# Side-chain substitutions at a nanobody interface with an HTH cro/C1-type domain-containing protein

The nanobody covered a surface of its target, an HTH cro/C1-type domain-containing protein, made of helices bearing charged and aliphatic side chains and an adjoining strand near the C terminus. All structures and binding outcomes described here were predicted by computer, and none was measured.

Target sequence: MVRNPLTPEQIAAGRRLGARLRELRDDRPLGDVALGAGISPETLRKIETGRMPTPAFATIAALARALGVSLDDLALVLDAEVVRAG

Starting nanobody (VHH) sequence: EVQLVESGGGLVQPGRSLTLSCAASGFTFSFNAMGWYRQAPGKQRELVAAIKKTKTKYADSVKGRFTISRDNAKNSIYLQMNSLRPEDTALYYCALILYLEFGDSDDVEVYWGQGTQVTVSS

Predicted starting complex, target first:
Amino acid sequence: MVRNPLTPEQIAAGRRLGARLRELRDDRPLGDVALGAGISPETLRKIETGRMPTPAFATIAALARALGVSLDDLALVLDAEVVRAG
Amino acid sequence: EVQLVESGGGLVQPGRSLTLSCAASGFTFSFNAMGWYRQAPGKQRELVAAIKKTKTKYADSVKGRFTISRDNAKNSIYLQMNSLRPEDTALYYCALILYLEFGDSDDVEVYWGQGTQVTVSS
């Protein structure tokens, strides 16, 4: 289970979550947010770039707290409708 | 649950003005990009205006005539539409926009309101 390859859907969801976290971090330094969440800057960088697409729930909760947003703000990526740029 | 409630649509004559309002709930309002899209009959939904913090973005067809604004205390955005033209006739949707960029456009992900109809006709 833990060693199974991620599905394309899991990888895509992780990239969307990471991009959302990067968006909410905005112009705050990555290192400051990582420190506030109790993780390394390398870990946050991997999460934001989608290289760690399924972070532990505790990590996600700590990031939400460090960013000053709710878990529901992060979950928005799950149900949003994709709109192609025109 | 995301809720976006538009109001202010109606029938107006060309050259007149209209203000659309959107009350939002279910997310942290001040941290999120929001905007207005419109869909005319037989056309695809297009971005009209968007706002994130103090930055704004407009479709070329509405620049100088439409102004988006945001009131964080009321969890609301507004679209002031001046010098309305028949081609502005559309269903206007309030949107919560994920991944909005102010440079070249990229795909976004959106939560929609139900829309409010604006009809500009003699």

Numbering is sequential along each chain and follows no antibody scheme. Residues belong to the binder unless identified as the target's. In the starting model, CDR1 and CDR2 made mostly polar contacts in and beside the helices, while CDR3 touched the helices and paired with the target strand. Each variant was built from, and compared with, the best design at that point, termed the incumbent.

## CDR1 and CDR3 between the helices and the strand

The first variant combined p.Asn32Trp/p.Val110Asn. Asn32 had hydrogen-bonded to target Arg20, while Val110 had paired its backbone with target Glu81 and packed against target Val83. Predicted binding fell steeply, and the variant could not be placed reliably on the target. Bulk at a polar contact or polarity at a hydrophobic one could have been responsible.

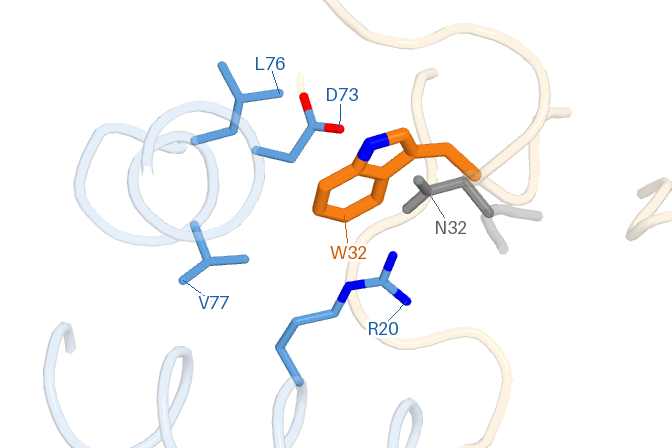
Close-up of p.Asn32Trp with target Arg20, Asp73, Leu76 and Val77, showing the old side chain in gray, the new one in orange and target residues in blue. These views use one predicted model apiece and draw its polar contacts as dashes; some don't hold up in repeat predictions, and the text doesn't count them.

The substitution p.Leu98Ile altered a CDR3 residue that rested on target Leu76 and Val77. Following this change, the modelled complex was far less stable, and no dependable binding geometry emerged. Because the two side chains are isomers, the likely cause was shape: isoleucine branches closer to the backbone and may have fitted this helical patch poorly.

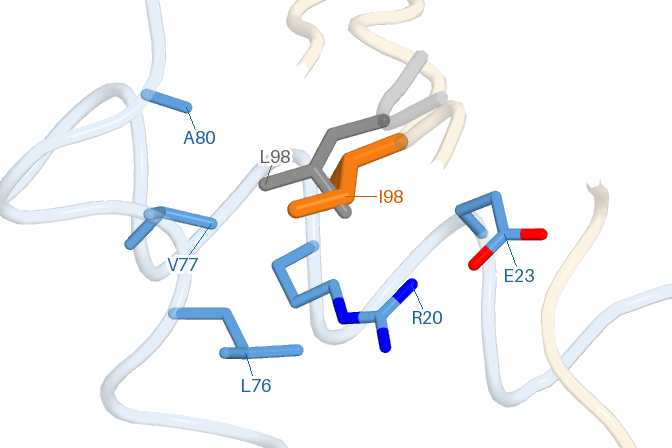
The p.Leu98Ile site with target Arg20, Glu23, Leu76, Val77 and Ala80.

In p.Glu109Leu, the CDR3 glutamate had formed a salt bridge with target Arg16 and packed against target Val82. Predicted affinity improved, and the variant became the incumbent. Leu109 contacted target Arg16, Val77, Ala80 and Val82, although Phe31 and Tyr99 gave up some contacts. The site was largely nonpolar, which suggested that covering it with leucine was worth more than the charge pair.

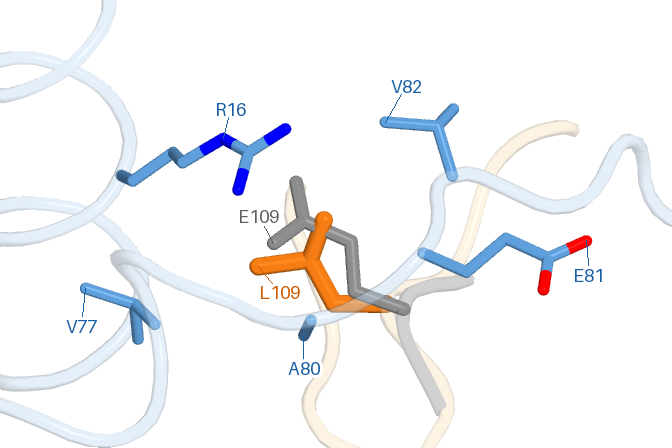
The p.Glu109Leu site with target Arg16, Val77, Ala80, Glu81 and Val82.

## CDR3 along the target strand and neighbouring helices

The substitution p.Val110Met replaced the valine that paired with target Glu81 and lay against target Val83. Computed binding went down. Met110 kept both interactions, so the contacts did not explain the loss. One possibility was that β-branched valine held the extended backbone better than flexible methionine.

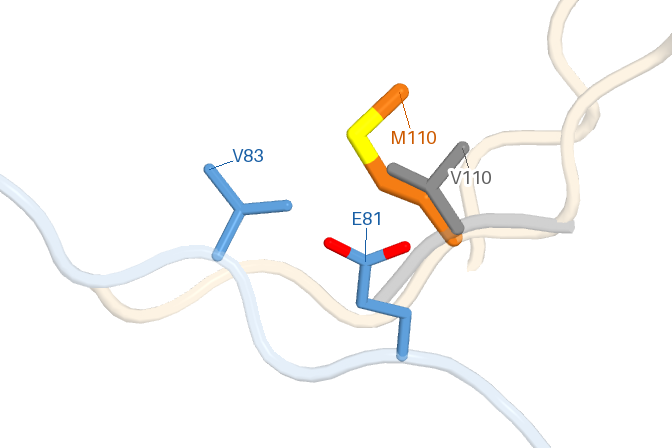
Close-up of p.Val110Met beside target Glu81 and Val83.

In p.Leu100Phe, the original leucine had only grazed target Arg16 and Ala19. The complex was predicted to be about equally stable, and the incumbent was retained. Phe100 packed against target Ala19, but contact with so small a side chain apparently added little.

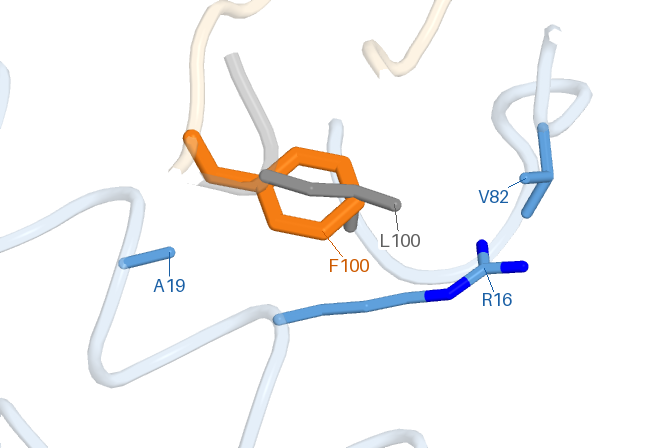
Close-up of p.Leu100Phe beside target Arg16, Ala19 and Val82.

The pair p.Asp106Val/p.Val108Pro changed an aspartate in marginal contact with target Val83 and Ala85, and a valine that met target Val83 through both packing and backbone hydrogen bonding. Expected affinity was compromised. Val106 merely brushed target Ala19, while Pro108 kept a backbone bond but lost the packing. Added contacts from Tyr99 to target Arg16, Ala19 and Arg20 did not compensate. Proline lacks an amide hydrogen and generally suits strands poorly, although its effect was not isolated.

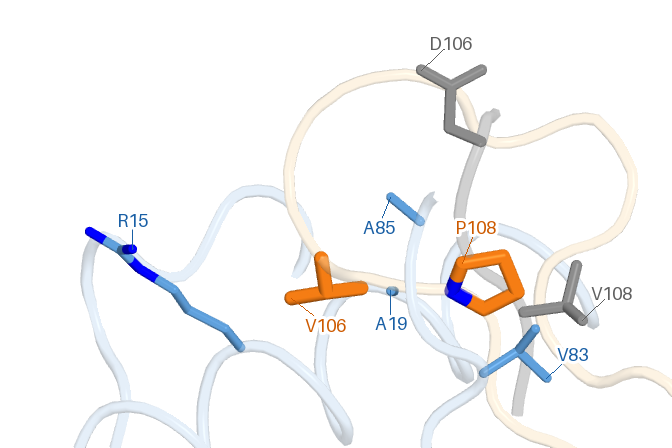
The p.Asp106Val/p.Val108Pro sites with target Arg15, Ala19, Val83 and Ala85.

In p.Phe102Glu/p.Val110Asn, Phe102 had leaned on target Arg22, and Val110 had engaged target Glu81 and Val83. Binding decreased in the prediction. Glu102 found no lasting partner, and Asn110 preserved the backbone pairing without packing against target Val83. The salt bridge from Asp107 to target Arg84 also disappeared, while Lys52 gained one to target Asp26. Both substitutions removed nonpolar contact, and either could have accounted for the decline.

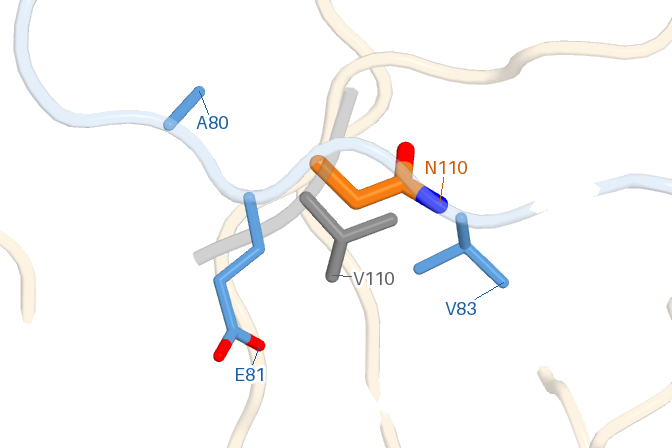
The p.Val110Asn site with target Ala80, Glu81 and Val83.

## The base of CDR3

The substitution p.Tyr111Leu removed a tyrosine that hydrogen-bonded to the backbone of target Leu76 and covered target Leu76, Asp79 and Ala80. The resulting complex was computed to be less stable. Leu111 touched the same residues but could not supply the hydrogen bond, and new contacts elsewhere, including Val2 with target Leu76, did not offset the change. Aliphatic packing alone seemed insufficient.

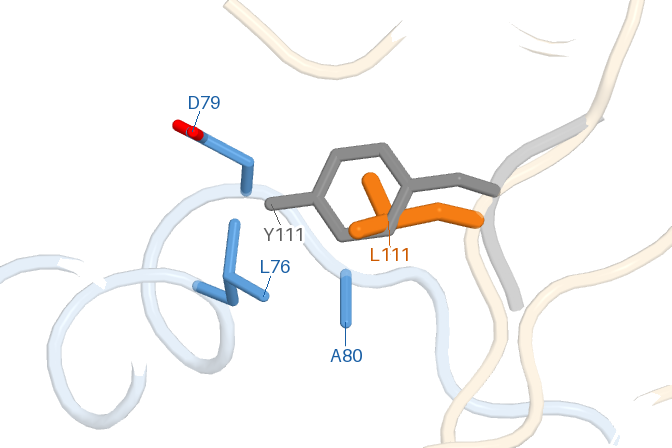
Close-up of p.Tyr111Leu against target Leu76, Asp79 and Ala80.

With p.Tyr111Arg, the same ring and its hydroxyl bond to target Leu76 were exchanged for a long, charged side chain. Predicted affinity was reduced. Arg111 kept the hydrogen bond and the contacts with target Asp79 and Ala80, but no longer packed against target Leu76. Together, the two replacements suggested that the site favored both packing and a hydrogen-bond donor, which tyrosine offered in one residue.

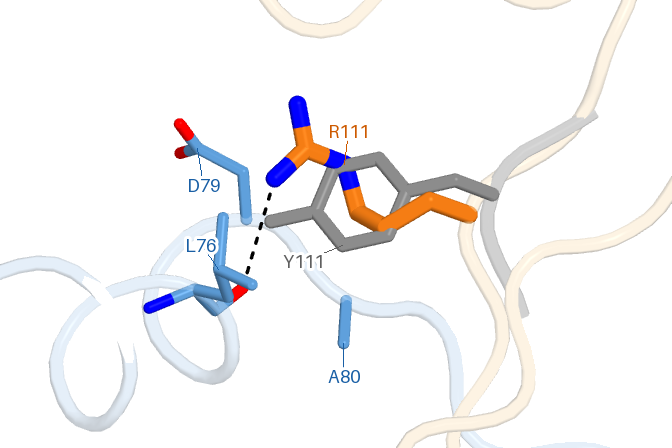
Close-up of p.Tyr111Arg against target Leu76, Asp79 and Ala80.

## The polar contacts of CDR1 and CDR2, and the strand edge

The substitution p.Asn32Gln lengthened the CDR1 amide that hydrogen-bonded to target Arg20. Modelled binding went down. Gln32 still made that bond, leaving no explanation in the contacts, although a longer, more flexible side chain may have been costlier to hold in place.

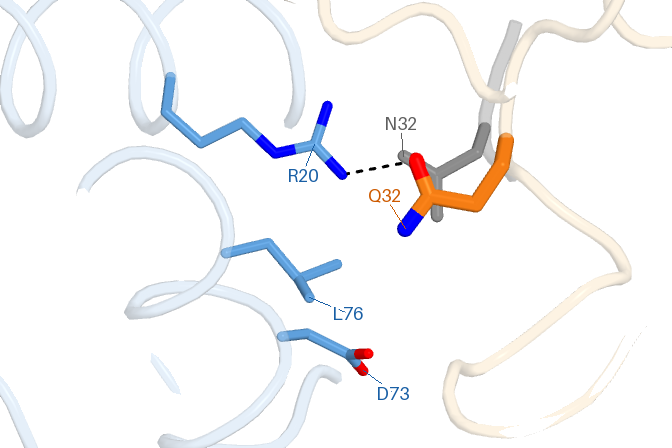
The p.Asn32Gln site with target Arg20, Asp73 and Leu76.

In p.Lys52Arg/p.Asp107Gln, Lys52 of CDR2 had formed a salt bridge with target Glu23, and Asp107 had both packed against and ion-paired with target Arg84. The predicted stability of the complex was essentially the same, and neither substitution was carried forward. Arg52 bridged to target Asp26 instead, and Gln107 lay against target Val82. The new interactions may have roughly balanced those lost.

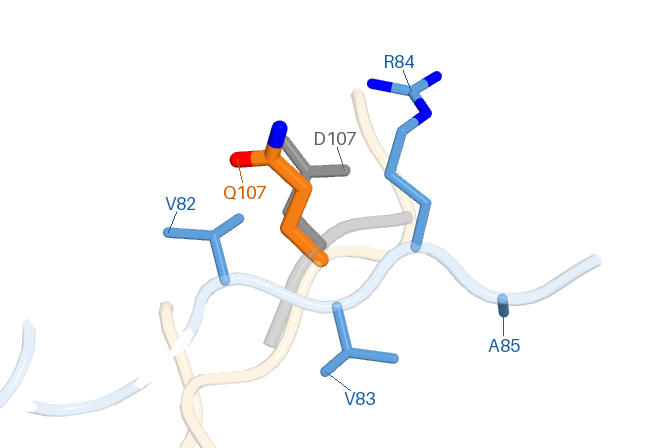
The p.Asp107Gln site with target Val82, Val83, Arg84 and Ala85.

The variant p.Val110Tyr placed an aromatic ring where valine had met target Glu81 and Val83. Computed affinity was severely compromised, and the model gave no trustworthy arrangement of the complex. Taken with methionine and the two variants containing asparagine, this pointed to a preference for a compact, β-branched hydrophobic residue at position 110.

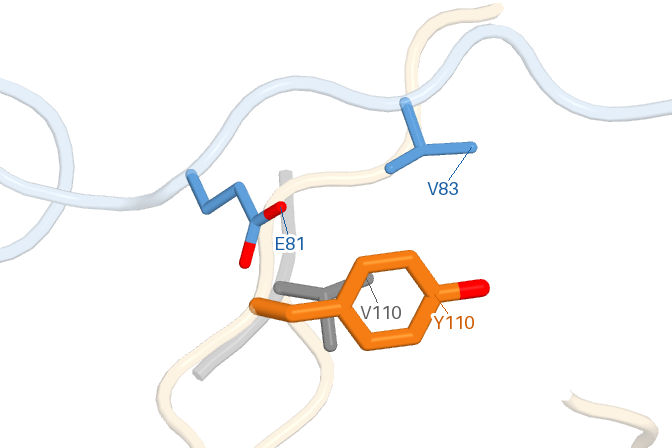
Close-up of p.Val110Tyr beside target Glu81 and Val83.

The combination p.Lys52Arg/p.Asp106Thr replaced the lysine paired with target Glu23 and the aspartate that skimmed target Val83 and Ala85. Predicted binding stayed about level, so the incumbent stood. Arg52 formed salt bridges with target Glu23 and Asp26 and bonded to the backbone of the former, while Thr106 scarcely reached target Ala85. The extra polar contacts brought no evident net benefit, perhaps because water competes well for such groups.

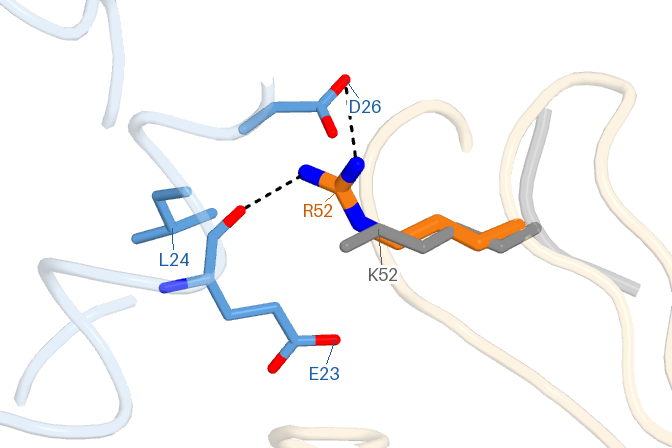
The p.Lys52Arg site with target Glu23, Leu24 and Asp26.

## The target's C-terminal end

The substitution p.Asp106Phe put a large nonpolar side chain in place of the aspartate at the fringe of target Val83 and Ala85. Following it, the modelled complex was far more stable, and this variant became the incumbent. Phe106 packed against target Arg84, and its backbone hydrogen-bonded to target Arg84 and Gly86. Asp107 lost its hold on target Arg84, whereas Leu96 gained contact with target Leu76, and Leu100 with target Arg20 and Val77. Aromatic rings pack well against arginine, and this one may have helped CDR3 settle along both the strand and the helices, a role that the smaller valine and threonine had not filled.

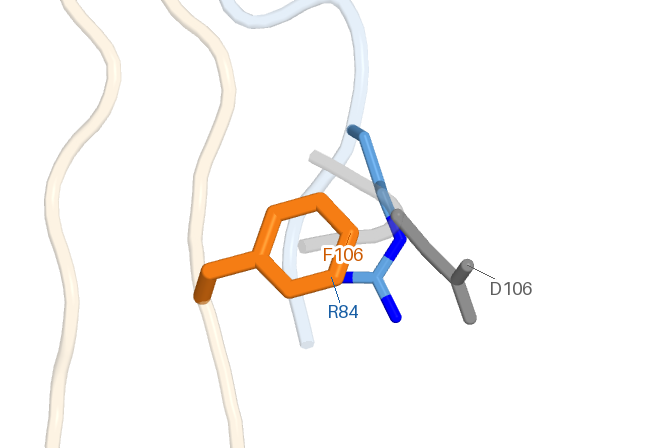
Close-up of p.Asp106Phe with target Arg84, the old binder superimposed on the new pose.

In p.Val108Trp, the valine had packed against target Val83 and Arg84 and paired with the backbone of each. Binding was predicted to drop sharply. Trp108 retained the pairing only with target Val83 and packed against target Val83 and Ala85. Further away, Phe27 and Leu96 lost contact with target Leu76, as did Leu100 with target Arg20. The bulky indole probably shifted the loop enough to disturb the helical contacts too.

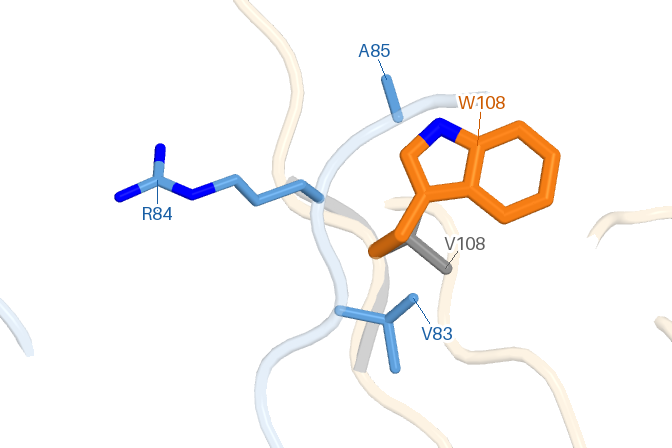
Close-up of p.Val108Trp along target Val83, Arg84 and Ala85.

## CDR1 and central CDR3 across the binding surface

The pair p.Phe31Ile/p.Tyr99Leu exchanged two aromatic residues for aliphatic ones. In the incumbent, Phe31 lay against target Leu24, Val69 and Asp73, while Tyr99 made only glancing contact with target Glu23. Expected affinity improved, and both substitutions entered the incumbent. Ile31 packed against target Asp73 alone, and Leu99 remained peripheral. The contacts did not account for the gain, which could not be assigned to either substitution.

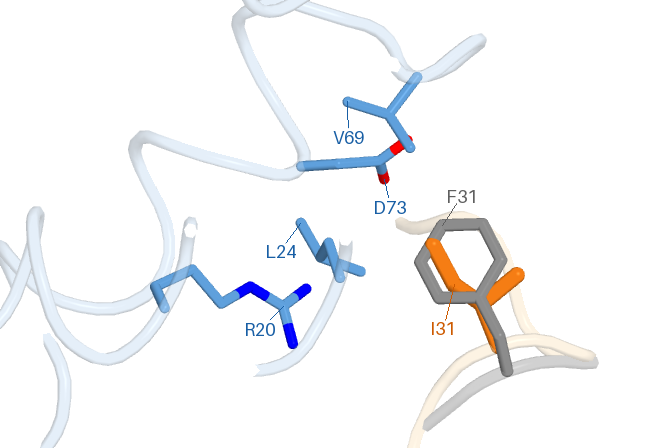
The p.Phe31Ile site with target Arg20, Leu24, Val69 and Asp73.

In p.Ile31Leu/p.Glu101Ala, Ile31 had rested on target Asp73, and Glu101 had lightly touched target Ala19. The complex was computed to be much less stable. Leu31 contacted target Val69 instead, and Ala101 had no consistent partner. Phe106 lost its packing and hydrogen bond with target Arg84, which paired again with Asp107, and Leu96 left target Leu76. These distant changes suggested a broader shift of the binder, for which either substitution might have been responsible.

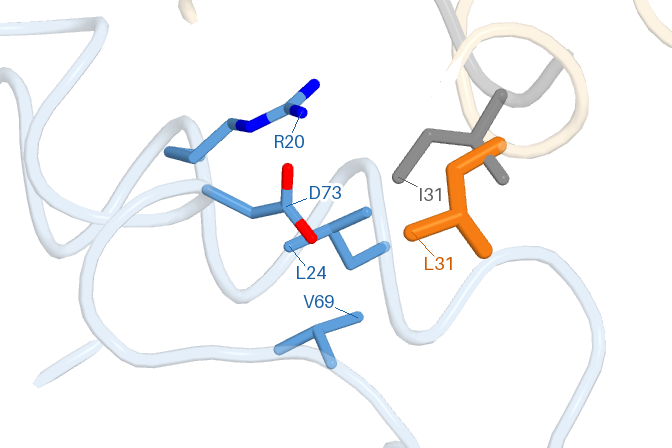
The p.Ile31Leu site with target Arg20, Leu24, Val69 and Asp73.

The variant p.Leu99Ile/p.Phe106His altered a leucine that hardly reached target Glu23 and the phenylalanine engaged with target Arg84 and Gly86. Modelled binding weakened. Ile99 packed against target Ala19 and Arg20, but His106 had only a faint contact with target Ala85, and Phe27 and Leu96 withdrew from target Leu76. The smaller, more polar histidine ring was plausibly a poorer partner for arginine, although a contribution from Ile99 could not be excluded.

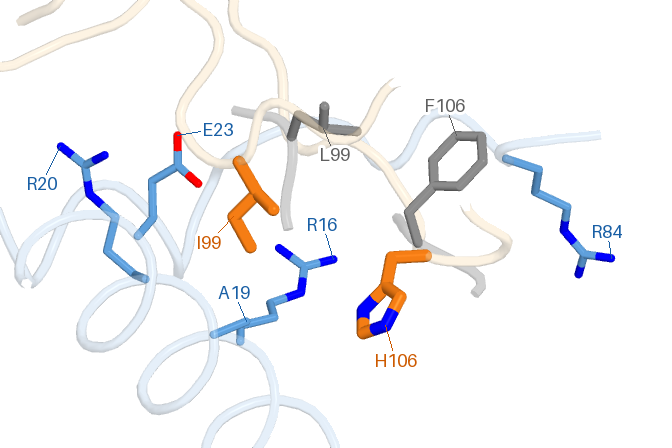
The p.Leu99Ile/p.Phe106His sites with target Arg16, Ala19, Arg20, Glu23 and Arg84.

The substitution p.Val108Trp was also made in the incumbent carrying Ile31 and Leu99, where Val108 paired with the backbone of target Val83 and Arg84 and packed against the latter. Predicted affinity was greatly reduced. Trp108 kept the bond to target Val83 but lost target Arg84 and packed against target Ala85. Phe27 and Leu96 again left target Leu76, and new helical contacts from Leu98 and Leu99 did not make up the difference. A similar result in both backgrounds supported the inference that tryptophan was too large here.

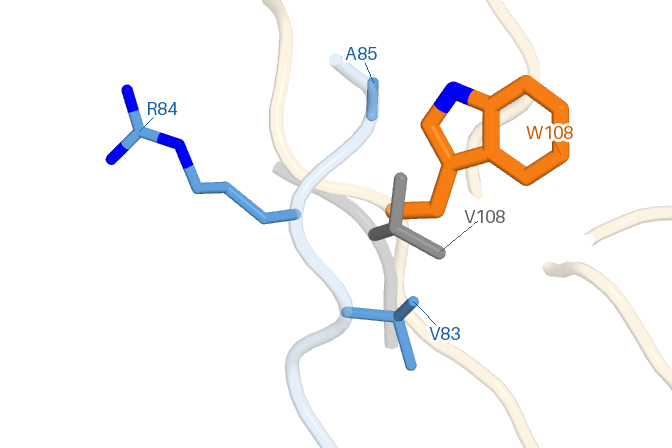
The p.Val108Trp site with target Val83, Arg84 and Ala85.

## The interface as a whole

The best design overall carried p.Phe31Ile/p.Tyr99Leu/p.Asp106Phe/p.Glu109Leu. Its predicted binding was far better than that of the starting nanobody, and its interface was modelled with confidence.

Final nanobody sequence: EVQLVESGGGLVQPGRSLTLSCAASGFTFSINAMGWYRQAPGKQRELVAAIKKTKTKYADSVKGRFTISRDNAKNSIYLQMNSLRPEDTALYYCALILLLEFGDSFDVLVYWGQGTQVTVSS

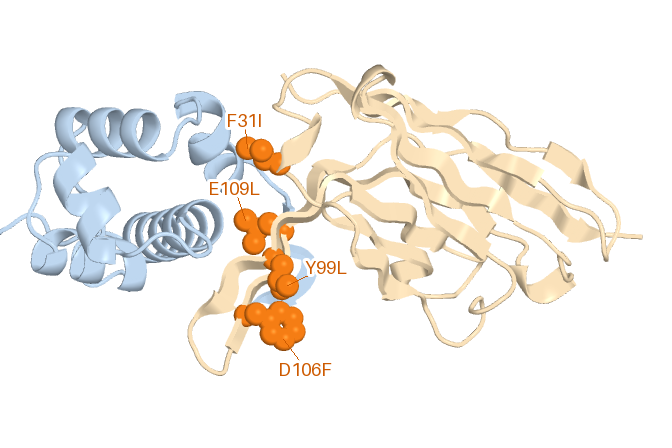
The whole final complex, with the target in pale blue, the binder in pale orange and side chains that differ from the start as orange spheres.

The predictions favored a CDR3 that paired its backbone with the target from Glu81 to Gly86 while laying nonpolar side chains over the strand and adjacent helices. The clearest gains came from phenylalanine at 106, against target Arg84, and leucine at 109, among target Arg16, Val77, Ala80 and Val82. Both replaced acidic residues, so a nearby target arginine did not necessarily call for an opposite charge. Compact valines were preferred at 108 and 110, leucine at 98 over target Leu76 and Val77, and tyrosine at 111 for combined packing and hydrogen bonding.

Around this core, the models favored the short amide of Asn32 facing target Arg20, and Ile31 together with Leu99. Thr28, Lys52 and Lys53 supplied polar partners for target Asp73, Glu23 and Asp26, respectively. Positions 52, 100 and 107 tolerated the replacements examined, though only before Phe106 was introduced. The predictions disfavored bulky residues at 108 and 110, β-branching at 98, a longer amide at 32, and replacements at 111 that preserved only part of tyrosine's interactions. Proline at 108, asparagine at 110, histidine at 106 and leucine at 31 also warranted caution, although each was examined only alongside another substitution.